Reading a binder against holo-[acyl-carrier-protein] synthase, one change at a time

Holo-[acyl-carrier-protein] synthase is the enzyme that attaches the phosphopantetheine arm to acyl carrier protein. The site considered here is built mostly from strands, and it poses a mixed chemical problem. Leu5, Ile9, Leu115 and Ile129 offer greasy surface. Thr7, Ser116, Thr125 and Thr127 put hydroxyl groups among them, and Glu11, Glu13, Asp119, Glu120 and Glu131 add negative charge. A binder has to bury the first group, satisfy the second and avoid repelling the third.

The binder is a 63-residue miniprotein with two helices. Everything said here about structure and binding comes from computed predictions, not from laboratory measurement. Each step changed one or two binder residues in the best design so far, called the parent.

Target sequence: MIVGLGTDIVEIERIEQKVPQAGDHEALAKCRLAKRVLTESEMAIFVASSKPGRYLAKRFAAKEAAAKALGTGIGRGVSFQHIEISNDANGAPQVNFSGGAAERLALLSGVRGHLSIADEKHYATATVILES

Starting binder sequence: QEEDDDDDDDDDEEEERRKILRLMAKQLQFALNVAKKSGDPGDYKFIIKLAPELVRIEYKIFR

Backbone model:
């Protein structure tokens, strides 16, 4: 049973203009937007990425979509840090909830999330579906 | 390019619209696949709500 659904779209250039060049690991680790949006494990991937701006844009869209699916958006006890995007052994994206996001998911009787991320040259979009 | 009366700016905007629509179609297909696997007919009520949200996003971008 679906208990929540959210979608978001982001213009990649809007994110990229705030992100240092690929390979500048010290500057990437200090990126203020990345520190606000990414978890510690995601930050390690971001710093090592060949396309850090696109990585961040996809995570931003995915986390905005996840928060919309929870019914709150980012805020009201749900932060970017409560939502972590990883990949399974086949490379498929997975969404995991902690803190206030996990509390919100439990209020919806949700037990798992489904995540789709898609991008083109200029845009990244994500959809999150919460299932009981 | 052949000699046409078409406006190149309109063609660029139309191509950008096509890219956005393809992204939206991928998200709608994803949601339909989840509802199909769940086997709960009530799940399609959520899918119906997704379509107007995607249209609203497109409208916001292209005003």
């Amino acid at each position: 049973m679906i208990v929540g659904l959210g979608t978001d779209i982001v213009e990649i250039e809007r994110i990229e203009q705030k992100v240092p060049q690929a390979g500048d690991h010290e500057a990437l680790a200090k990126c203020r937007l990345a520190k606000r949006v990414l978890t510690e494990s995601e930050m390690a991937i971001f710093v090592a990425s060949s396309k850090p701006g696109r990585y961040l844009a996809k995570r931003f869209a995915a986390k905005e979509a996840a928060a919309k699916a929870l019914g709150t958006g980012i805020g009201r006890g749900v932060s970017f840090q409560h939502i972590e995007i990883s990949n399974d052994a086949n490379g498929a994206p997975q969404v995991n909830f902690s803190g206030g996001a996990a509390e919100r998911l439990a209020l919806l009787s949700g037990v798992r999330g489904h995540l789709s991320i898609a991008d083109e040259k200029h845009y990244a979009t994500a959809t999150v579906i919460l299932e009981s | 390019q052949e000699e046409d009366d078409d406006d190149d700016d309109d063609d660029d905007e139309e191509e950008e619209r096509r890219k956005i629509l393809r992204l939206m179609a991928k998200q709608l297909q994803f949601a339909l696949n989840v509802a199909k696997k769940s086997g709960d007919p009530g799940d399609y009520k959520f899918i119906i709500k997704l379509a107007p949200e995607l249209v609203r996003i497109e409208y916001k971008i292209f005003r």

The starting design had no confidently modelled position on the target, so the contacts of its residues were unknown. In step one, two residues on the first helix changed together: glutamate 16 to alanine and leucine 23 to glutamate. The affinity conferred by this pair was predicted to trail that of the parent, which stayed as it was. The variant had no reliable pose either. One possible reason is that a charge at 23 replaced a greasy side chain, but the pair cannot be separated.

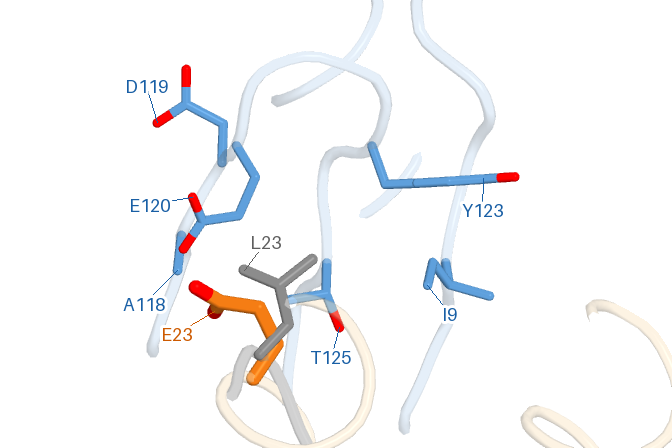
Close-up of leucine 23 to glutamate, old side chain gray and new one orange, with target residues including Ile9, Ala118, Glu120 and Tyr123 in blue. In every panel, a dashed line is a polar contact in that particular model; the text counts only contacts that most of the models share.

Step two made a single change on the first helix, phenylalanine 30 to asparagine, again with no trustworthy view of what the old ring touched. As far as binding the target goes, the change was predicted to be detrimental, and the parent was kept. No contacts could be read for the asparagine. The likely loss is the large aromatic surface, given up for a small polar amide.

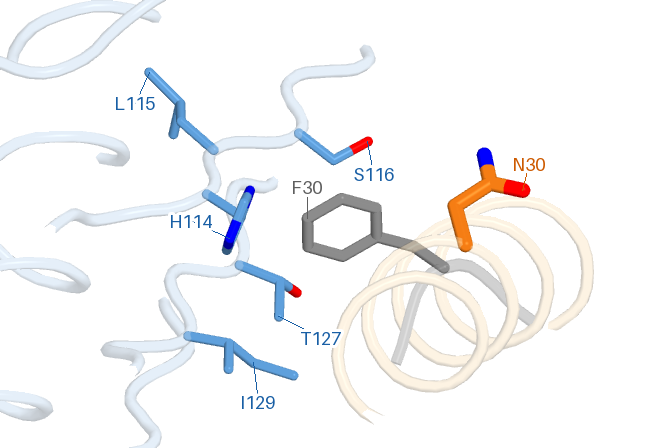
Close-up of phenylalanine 30 to asparagine, with target residues His114, Leu115, Ser116, Thr127 and Ile129.

Step three paired lysine 26 to arginine, on the first helix, with aspartate 43 to serine, at the second. Neither old residue had known contacts. With both changes, the binder was predicted to rank alongside the parent, which was retained. The new contacts were just as unclear. Lysine to arginine keeps the positive charge, which may be why that half was tolerated; the contacts do not explain the serine.

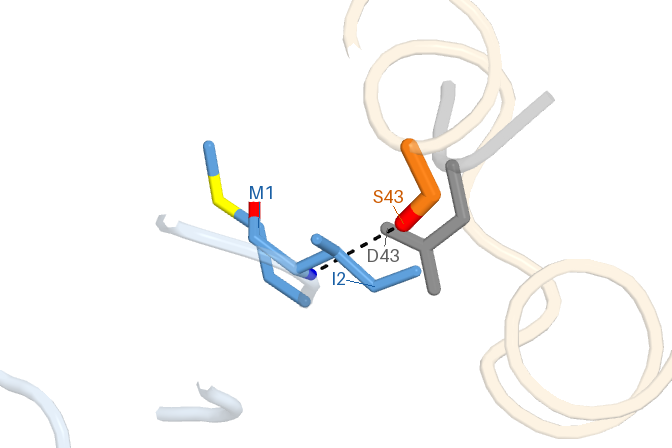
Close-up of aspartate 43 to serine, with target residues Met1 and Ile2.

Step four returned to position 30 with phenylalanine 30 to leucine, a greasy replacement this time. The old residue's partners were still unresolved. The variant was annotated, by prediction, as affinity-lowering, and the parent stood. There was no dependable pose to compare. Leucine is hydrophobic but smaller and not aromatic, so hydrophobicity alone was probably not enough here.

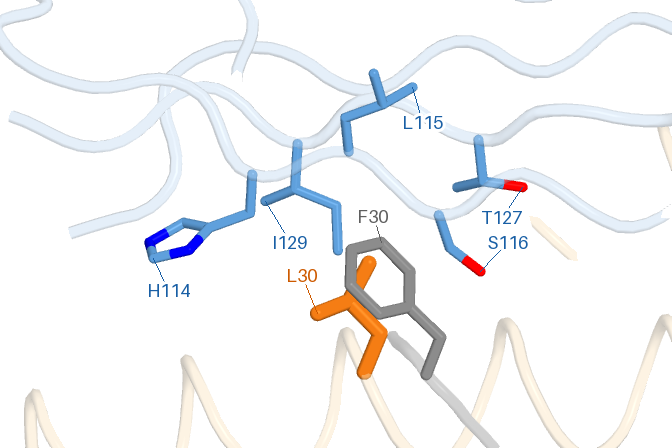
Close-up of phenylalanine 30 to leucine, with target residues His114, Leu115, Ser116, Thr127 and Ile129.

Step five changed arginine 22 to glutamine on the first helix and aspartate 40 to asparagine in the loop between the helices. What either had touched was unknown. Together they appeared inconsequential for predicted binding, and neither was carried forward. Each change removed a charge while keeping a polar side chain. With no clear pose, the contacts cannot say why this cost nothing.

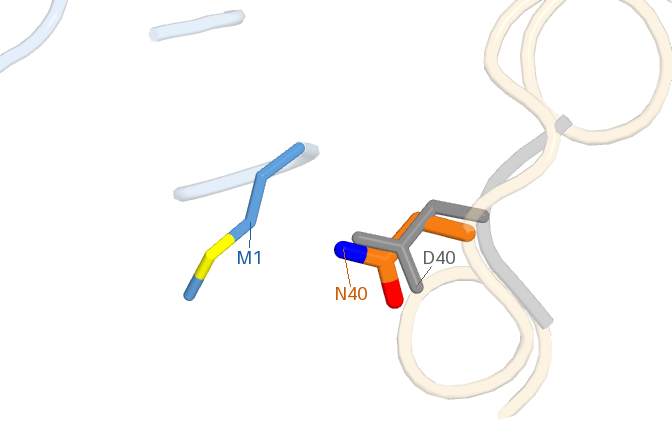
Close-up of aspartate 40 to asparagine, with target residue Met1.

Step six combined phenylalanine 30 to leucine with phenylalanine 46 to tyrosine, the latter on the second helix. The contacts of both rings remained unknown. The affinity conferred by the pair was predicted to trail that of the parent, which did not change. Again no contacts could be assigned. The leucine had already been unfavorable alone, so it could account for the result, leaving the tyrosine's effect open.

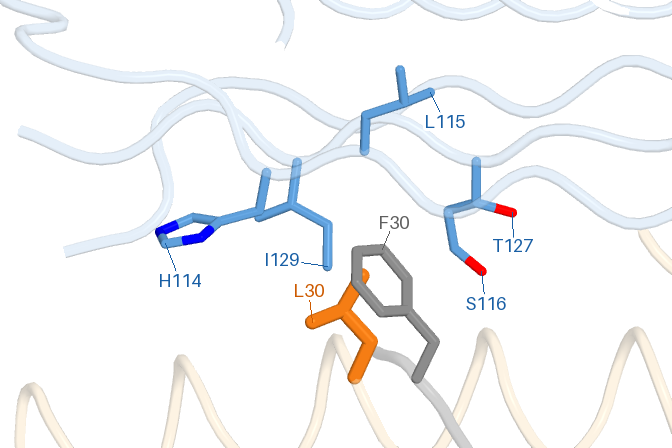
Close-up of phenylalanine 30 to leucine from the paired change, with target residues His114, Leu115, Ser116, Thr127 and Ile129.

Step seven changed leucine 23 to lysine and phenylalanine 30 to histidine, both on the first helix and both without known partners. As far as binding the target goes, the combination was predicted to be detrimental, so the parent remained. The model offered no firm contacts. Both changes swapped greasy side chains for more polar ones, a plausible common cause, though their shares cannot be told apart.

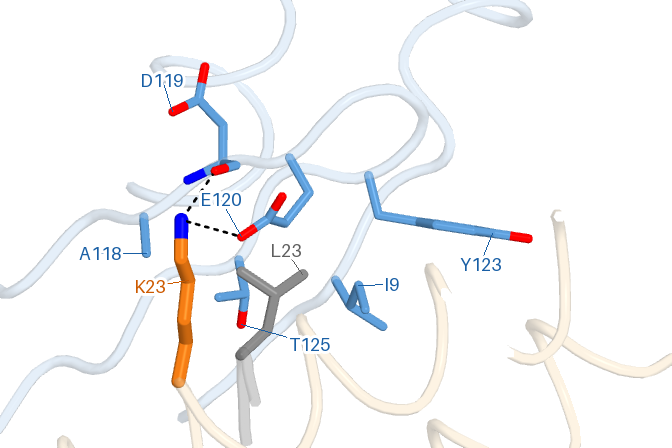
Close-up of leucine 23 to lysine, with target residues including Ile9, Asp119, Glu120 and Tyr123.

Step eight changed lysine 19 to glutamine on the first helix and phenylalanine 46 to valine on the second, still from a parent with no clear pose. With this pair, the binder was predicted to rank above the parent, and it became the new one. Now contacts could be read: Gln19 lay against the target's Glu120 and hydrogen-bonded to the backbone of His122, while Val46 sat on Ile2 and Leu5. A smaller greasy residue may suit that second spot, but the credit belongs to the pair.

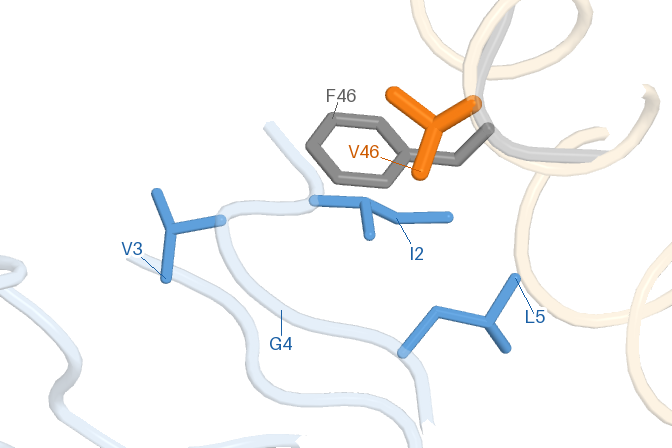
Close-up of phenylalanine 46 to valine, with target residues Ile2, Val3, Gly4 and Leu5.

Step nine changed glutamine 27 to asparagine, in the middle of the first helix. The glutamine hydrogen-bonded to Ser116 and Thr127, including the backbone of Thr127, and packed against Thr125 and Thr127. The variant was annotated as affinity-preserving by the prediction, and the parent was kept. Asn27 hydrogen-bonded to Thr7, Thr125 and Thr127 instead. Its amide probably made up for the lost packing, even though the side chain is shorter.

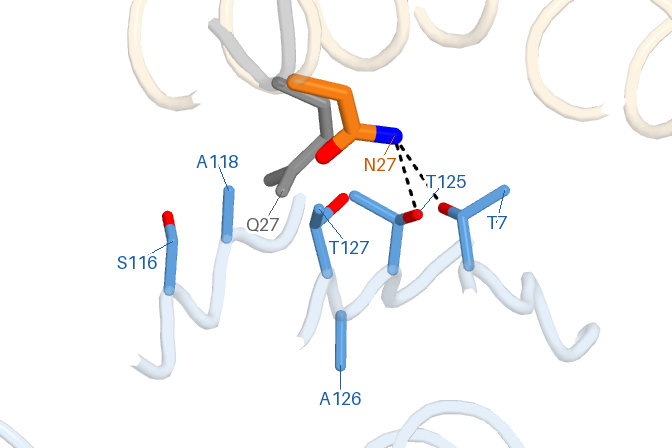
Close-up of glutamine 27 to asparagine, with target residues including Thr7, Ser116, Thr125 and Thr127.

Step ten changed arginine 22 to tyrosine and aspartate 43 to serine. Arg22 had formed a salt bridge with the target's Glu120; Asp43 had packed on Met1 and Ile2 and hydrogen-bonded to the backbone of Ile2. The pair appeared detrimental to predicted binding, and the parent stayed. The confident pose was gone. Losing the charge opposite Glu120 may have contributed, but uncharged glutamine at 22 had cost nothing in the starting design, so the cause is unsettled.

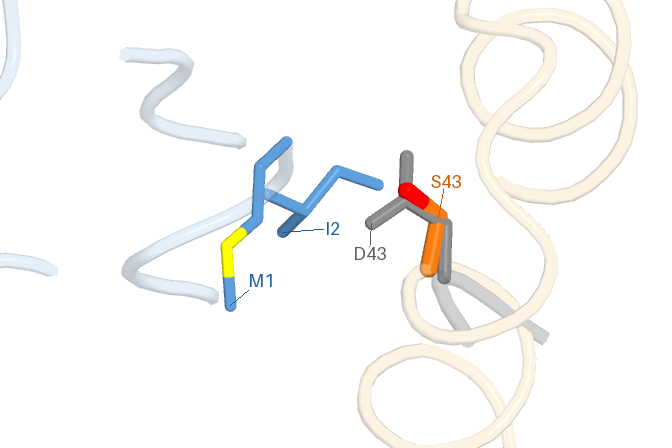
Close-up of aspartate 43 to serine, with target residues Met1 and Ile2.

Step eleven changed glutamine 27 to phenylalanine and isoleucine 47 to valine. Gln27 held its hydrogen bonds to Ser116 and Thr127, and Ile47, on the second helix, packed on Ile2. The affinity conferred by the pair was predicted to trail far behind that of the parent, which was retained. No reliable contacts survived. Phenylalanine's side chain cannot hydrogen-bond like an amide, a likely problem among these hydroxyls, though the valine was not tested separately.

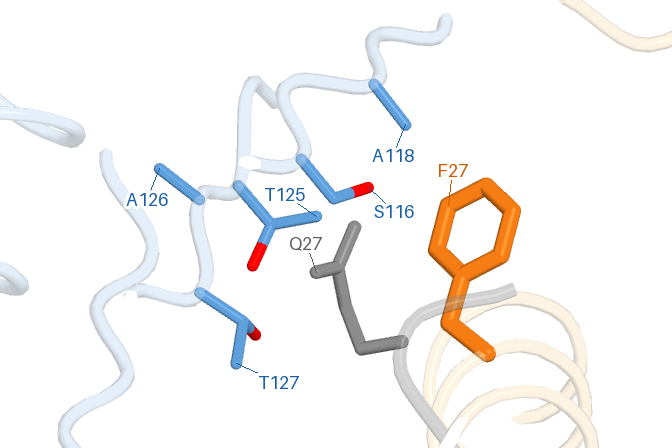
Close-up of glutamine 27 to phenylalanine, the variant laid onto the earlier design's pose, with target residues including Ser116, Thr125 and Thr127.

Step twelve changed glutamate 16 to arginine, near the start of the first helix. The glutamate had hydrogen-bonded to the target's Tyr123 and packed against it. As far as binding the target goes, this change was predicted to be beneficial, and it was carried forward. Arg16 formed salt bridges with Glu11 and Glu13, hydrogen-bonded to His122 and Tyr123, and packed on both of those. Positive charge facing two acids is the probable reason. Ile20 also gained contact with Ile9.

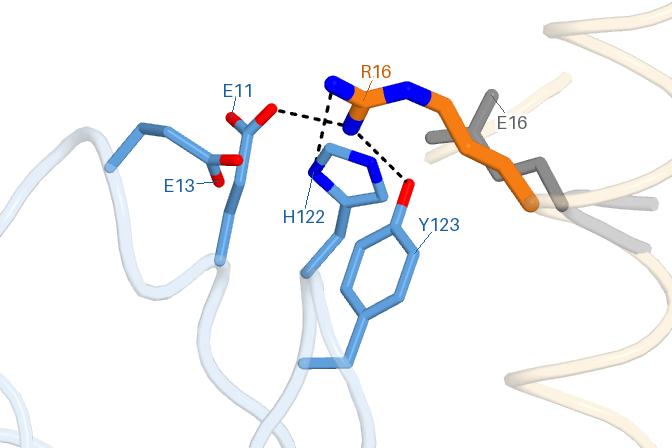
Close-up of glutamate 16 to arginine, with target residues Glu11, Glu13, His122 and Tyr123.

Step thirteen changed glutamine 19 to arginine and leucine 23 to proline. Gln19 lay on Glu120 and His122 and hydrogen-bonded to the backbone of His122; Leu23 packed on Ala118, Asp119, Glu120, Tyr123 and Thr125. With the pair, the binder was predicted to rank below the parent, which did not change. Arg19 gained a salt bridge with Glu120 but lost His122, while Arg22 lost its own bridge to Glu120. Pro23 kept only Ala118, Glu120 and Thr125. Proline generally disrupts helices, which may matter here, though the pair was not split.

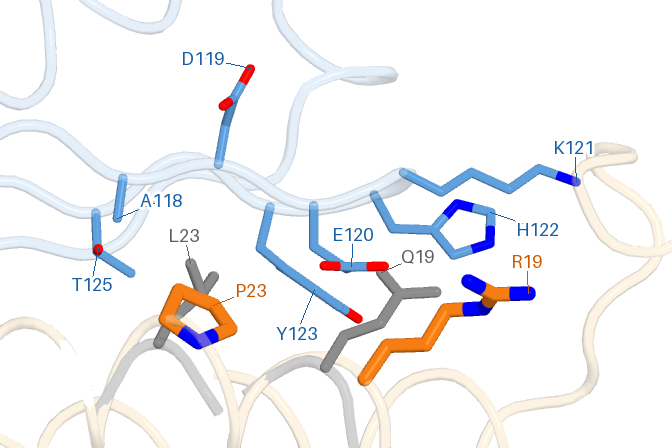
Close-up of leucine 23 to proline and glutamine 19 to arginine, with target residues including Ala118, Glu120, His122 and Tyr123.

Step fourteen changed isoleucine 20 to valine and aspartate 43 to alanine. Ile20 packed on Ile9 and Tyr123. Asp43 touched Met1 and Ile2, hydrogen-bonded to the backbone of Ile2, and sat close to the like-charged Glu131. The variant was annotated as affinity-enhancing by the prediction, and both changes were kept. Val20 held only Tyr123 and Ala43 only Ile2, while Glu53 gained Thr7. Relief of the repulsion near Glu131 might outweigh the lost contacts, but serine at 43 had shown no such gain in other pairs.

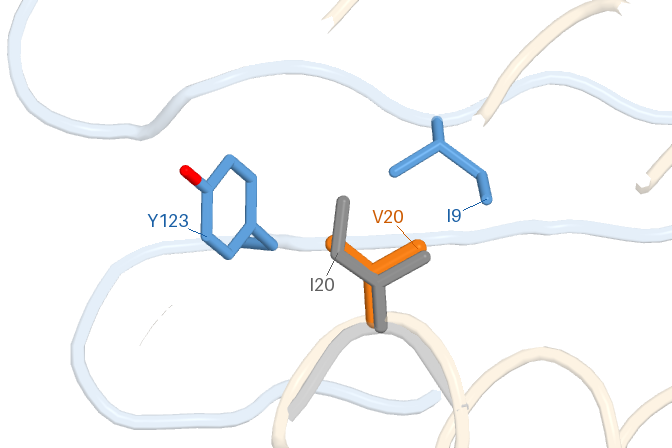
Close-up of isoleucine 20 to valine, with target residues Ile9 and Tyr123.

Step fifteen tried phenylalanine 30 to leucine again, now with a readable parent. The ring packed on His114, Leu115, Ser116, Thr127 and Ile129 of the target. The change appeared strongly detrimental to predicted binding, and the parent was kept. No confident contacts were left. The smaller, non-aromatic leucine probably could not cover the same broad patch.

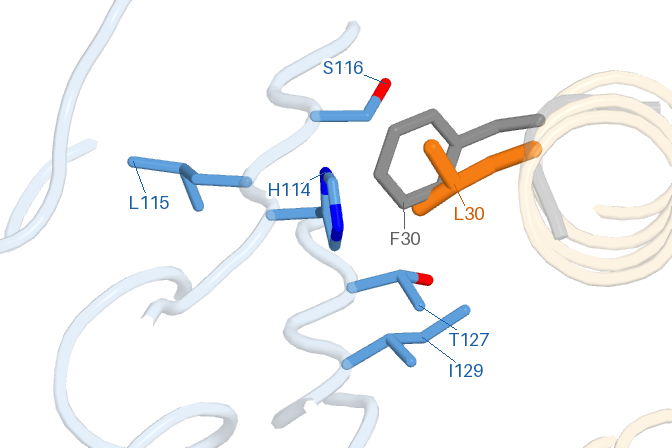
Close-up of phenylalanine 30 to leucine, with target residues His114, Leu115, Ser116, Thr127 and Ile129.

Step sixteen changed glutamate 53 to isoleucine on the second helix, where the glutamate had packed on Thr7. The affinity conferred by this change was predicted to exceed that of the parent, and the isoleucine was carried forward. Ile53 still packed on Thr7, while Val46 gained Leu5 and Ile129 and gave up Ile2. A greasy side chain probably suits this contact better than a charged one.

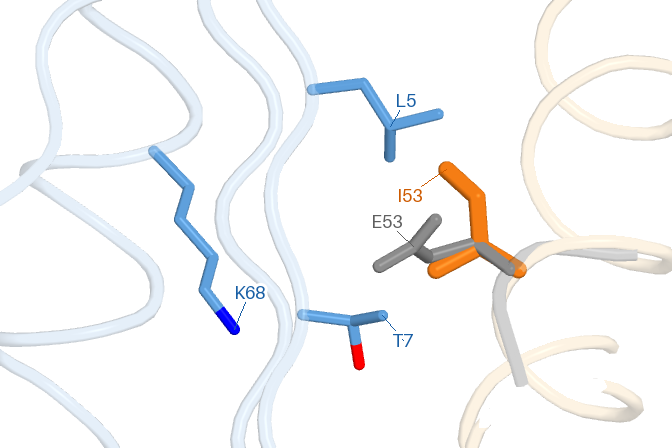
Close-up of glutamate 53 to isoleucine, with target residues Leu5, Thr7 and Lys68.

Step seventeen changed lysine 49 to arginine, also on the second helix. The lysine made only marginal contact with Leu5. As far as binding the target goes, the change was predicted to be neutral, and the parent stayed. Arg49 did pack on Leu5, yet the charge was the same and the added contact apparently counted for little.

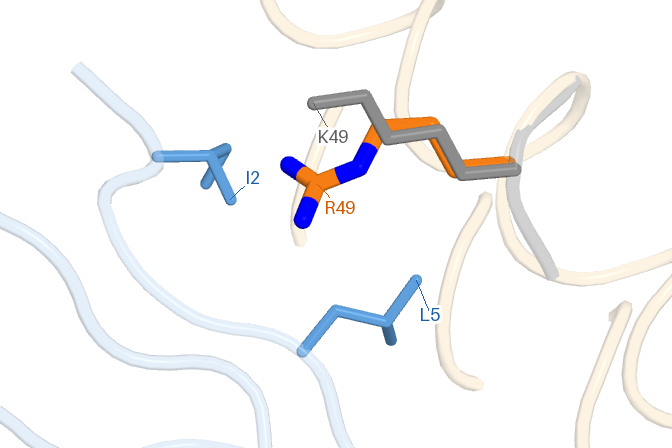
Close-up of lysine 49 to arginine, with target residues Ile2 and Leu5.

Step eighteen changed glutamine 27 to leucine and alanine 43 to leucine. Gln27 still had its hydrogen bonds to Ser116 and Thr127, and Ala43 packed on Ile2. With both changes, the binder was predicted to rank far below the parent, which was retained. The confident pose disappeared. Leucine at 27 cannot replace the amide's hydrogen bonds, a likely factor, but the bulkier residue at 43 may also have contributed.

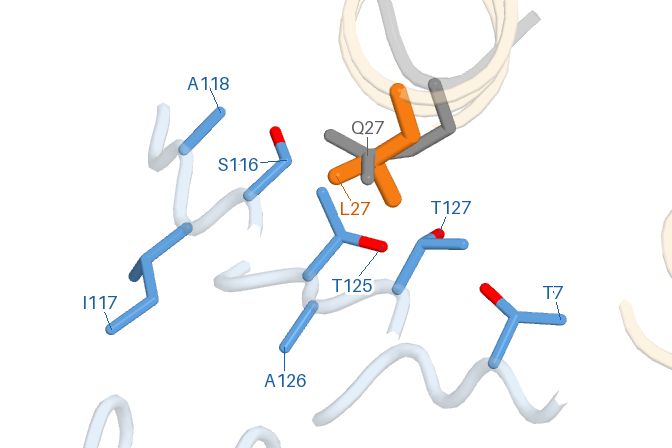
Close-up of glutamine 27 to leucine, the variant laid onto the earlier design's pose, with target residues including Thr7, Ser116, Thr125 and Thr127.

Step nineteen changed phenylalanine 30 to histidine and leucine 50 to tyrosine. Phe30 covered its patch from His114 to Ile129, and Leu50, on the second helix, packed on Leu5, Thr7 and Thr127. The variant was annotated as strongly affinity-lowering by the prediction, and the parent stood. His30 made only slight contact with Ser116, and Tyr50 kept only Leu5. Histidine is smaller and more polar than phenylalanine, which may explain much of the loss, though the tyrosine shares the blame.

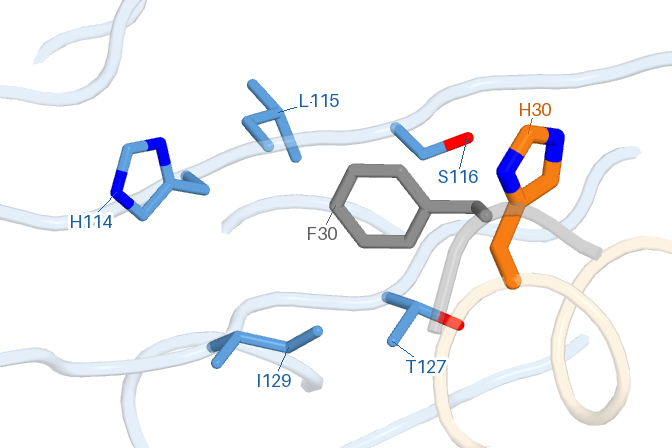
Close-up of phenylalanine 30 to histidine, with target residues His114, Leu115, Ser116, Thr127 and Ile129.

The overall best was therefore the design from step sixteen. It carries arginine 16, glutamine 19, valine 20, alanine 43, valine 46 and isoleucine 53, and it was predicted to rank far above the starting design, with a confidently modelled interface.

Best binder sequence: QEEDDDDDDDDDEEERRRQVLRLMAKQLQFALNVAKKSGDPGAYKVIIKLAPILVRIEYKIFR

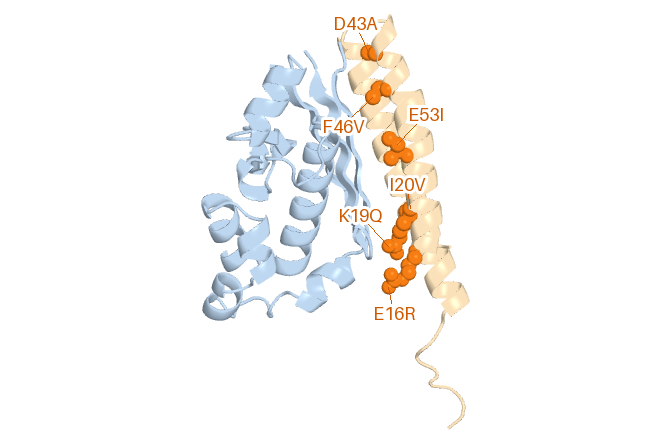
The whole complex, target pale blue and binder pale orange, with the side chains that differ from the start as orange spheres.

What does this target want from a binder? The predictions favor a first helix that changes character along its length. Position 16 should be positive, to meet Glu11 and Glu13. Position 19 does well with glutamine beside Glu120 and His122, and Arg22 pairs with Glu120, although the evidence on replacing it is mixed. Position 23 is best left as leucine: glutamate, lysine and proline all appeared in losing pairs. Position 27 needs an amide, since glutamine and asparagine fared equally well while phenylalanine and leucine came with large losses, each in a pair. Position 30 needs phenylalanine, and this is the firmest lesson: asparagine and leucine each failed alone, and histidine failed in pairs.

The second helix is favored as a modest greasy surface, with Val46, Leu50, Ile53, Leu54, Ile57 and Ile61 lying along Leu5, Thr7, Ile9 and their neighbors. Isoleucine at 53 has direct support; valine at 46 and alanine at 43 arrived with partners, so their own worth is less certain. The things to avoid are negative charge near the target's acids, greasy side chains in place of the amide at 27, and anything smaller or more polar than phenylalanine at 30.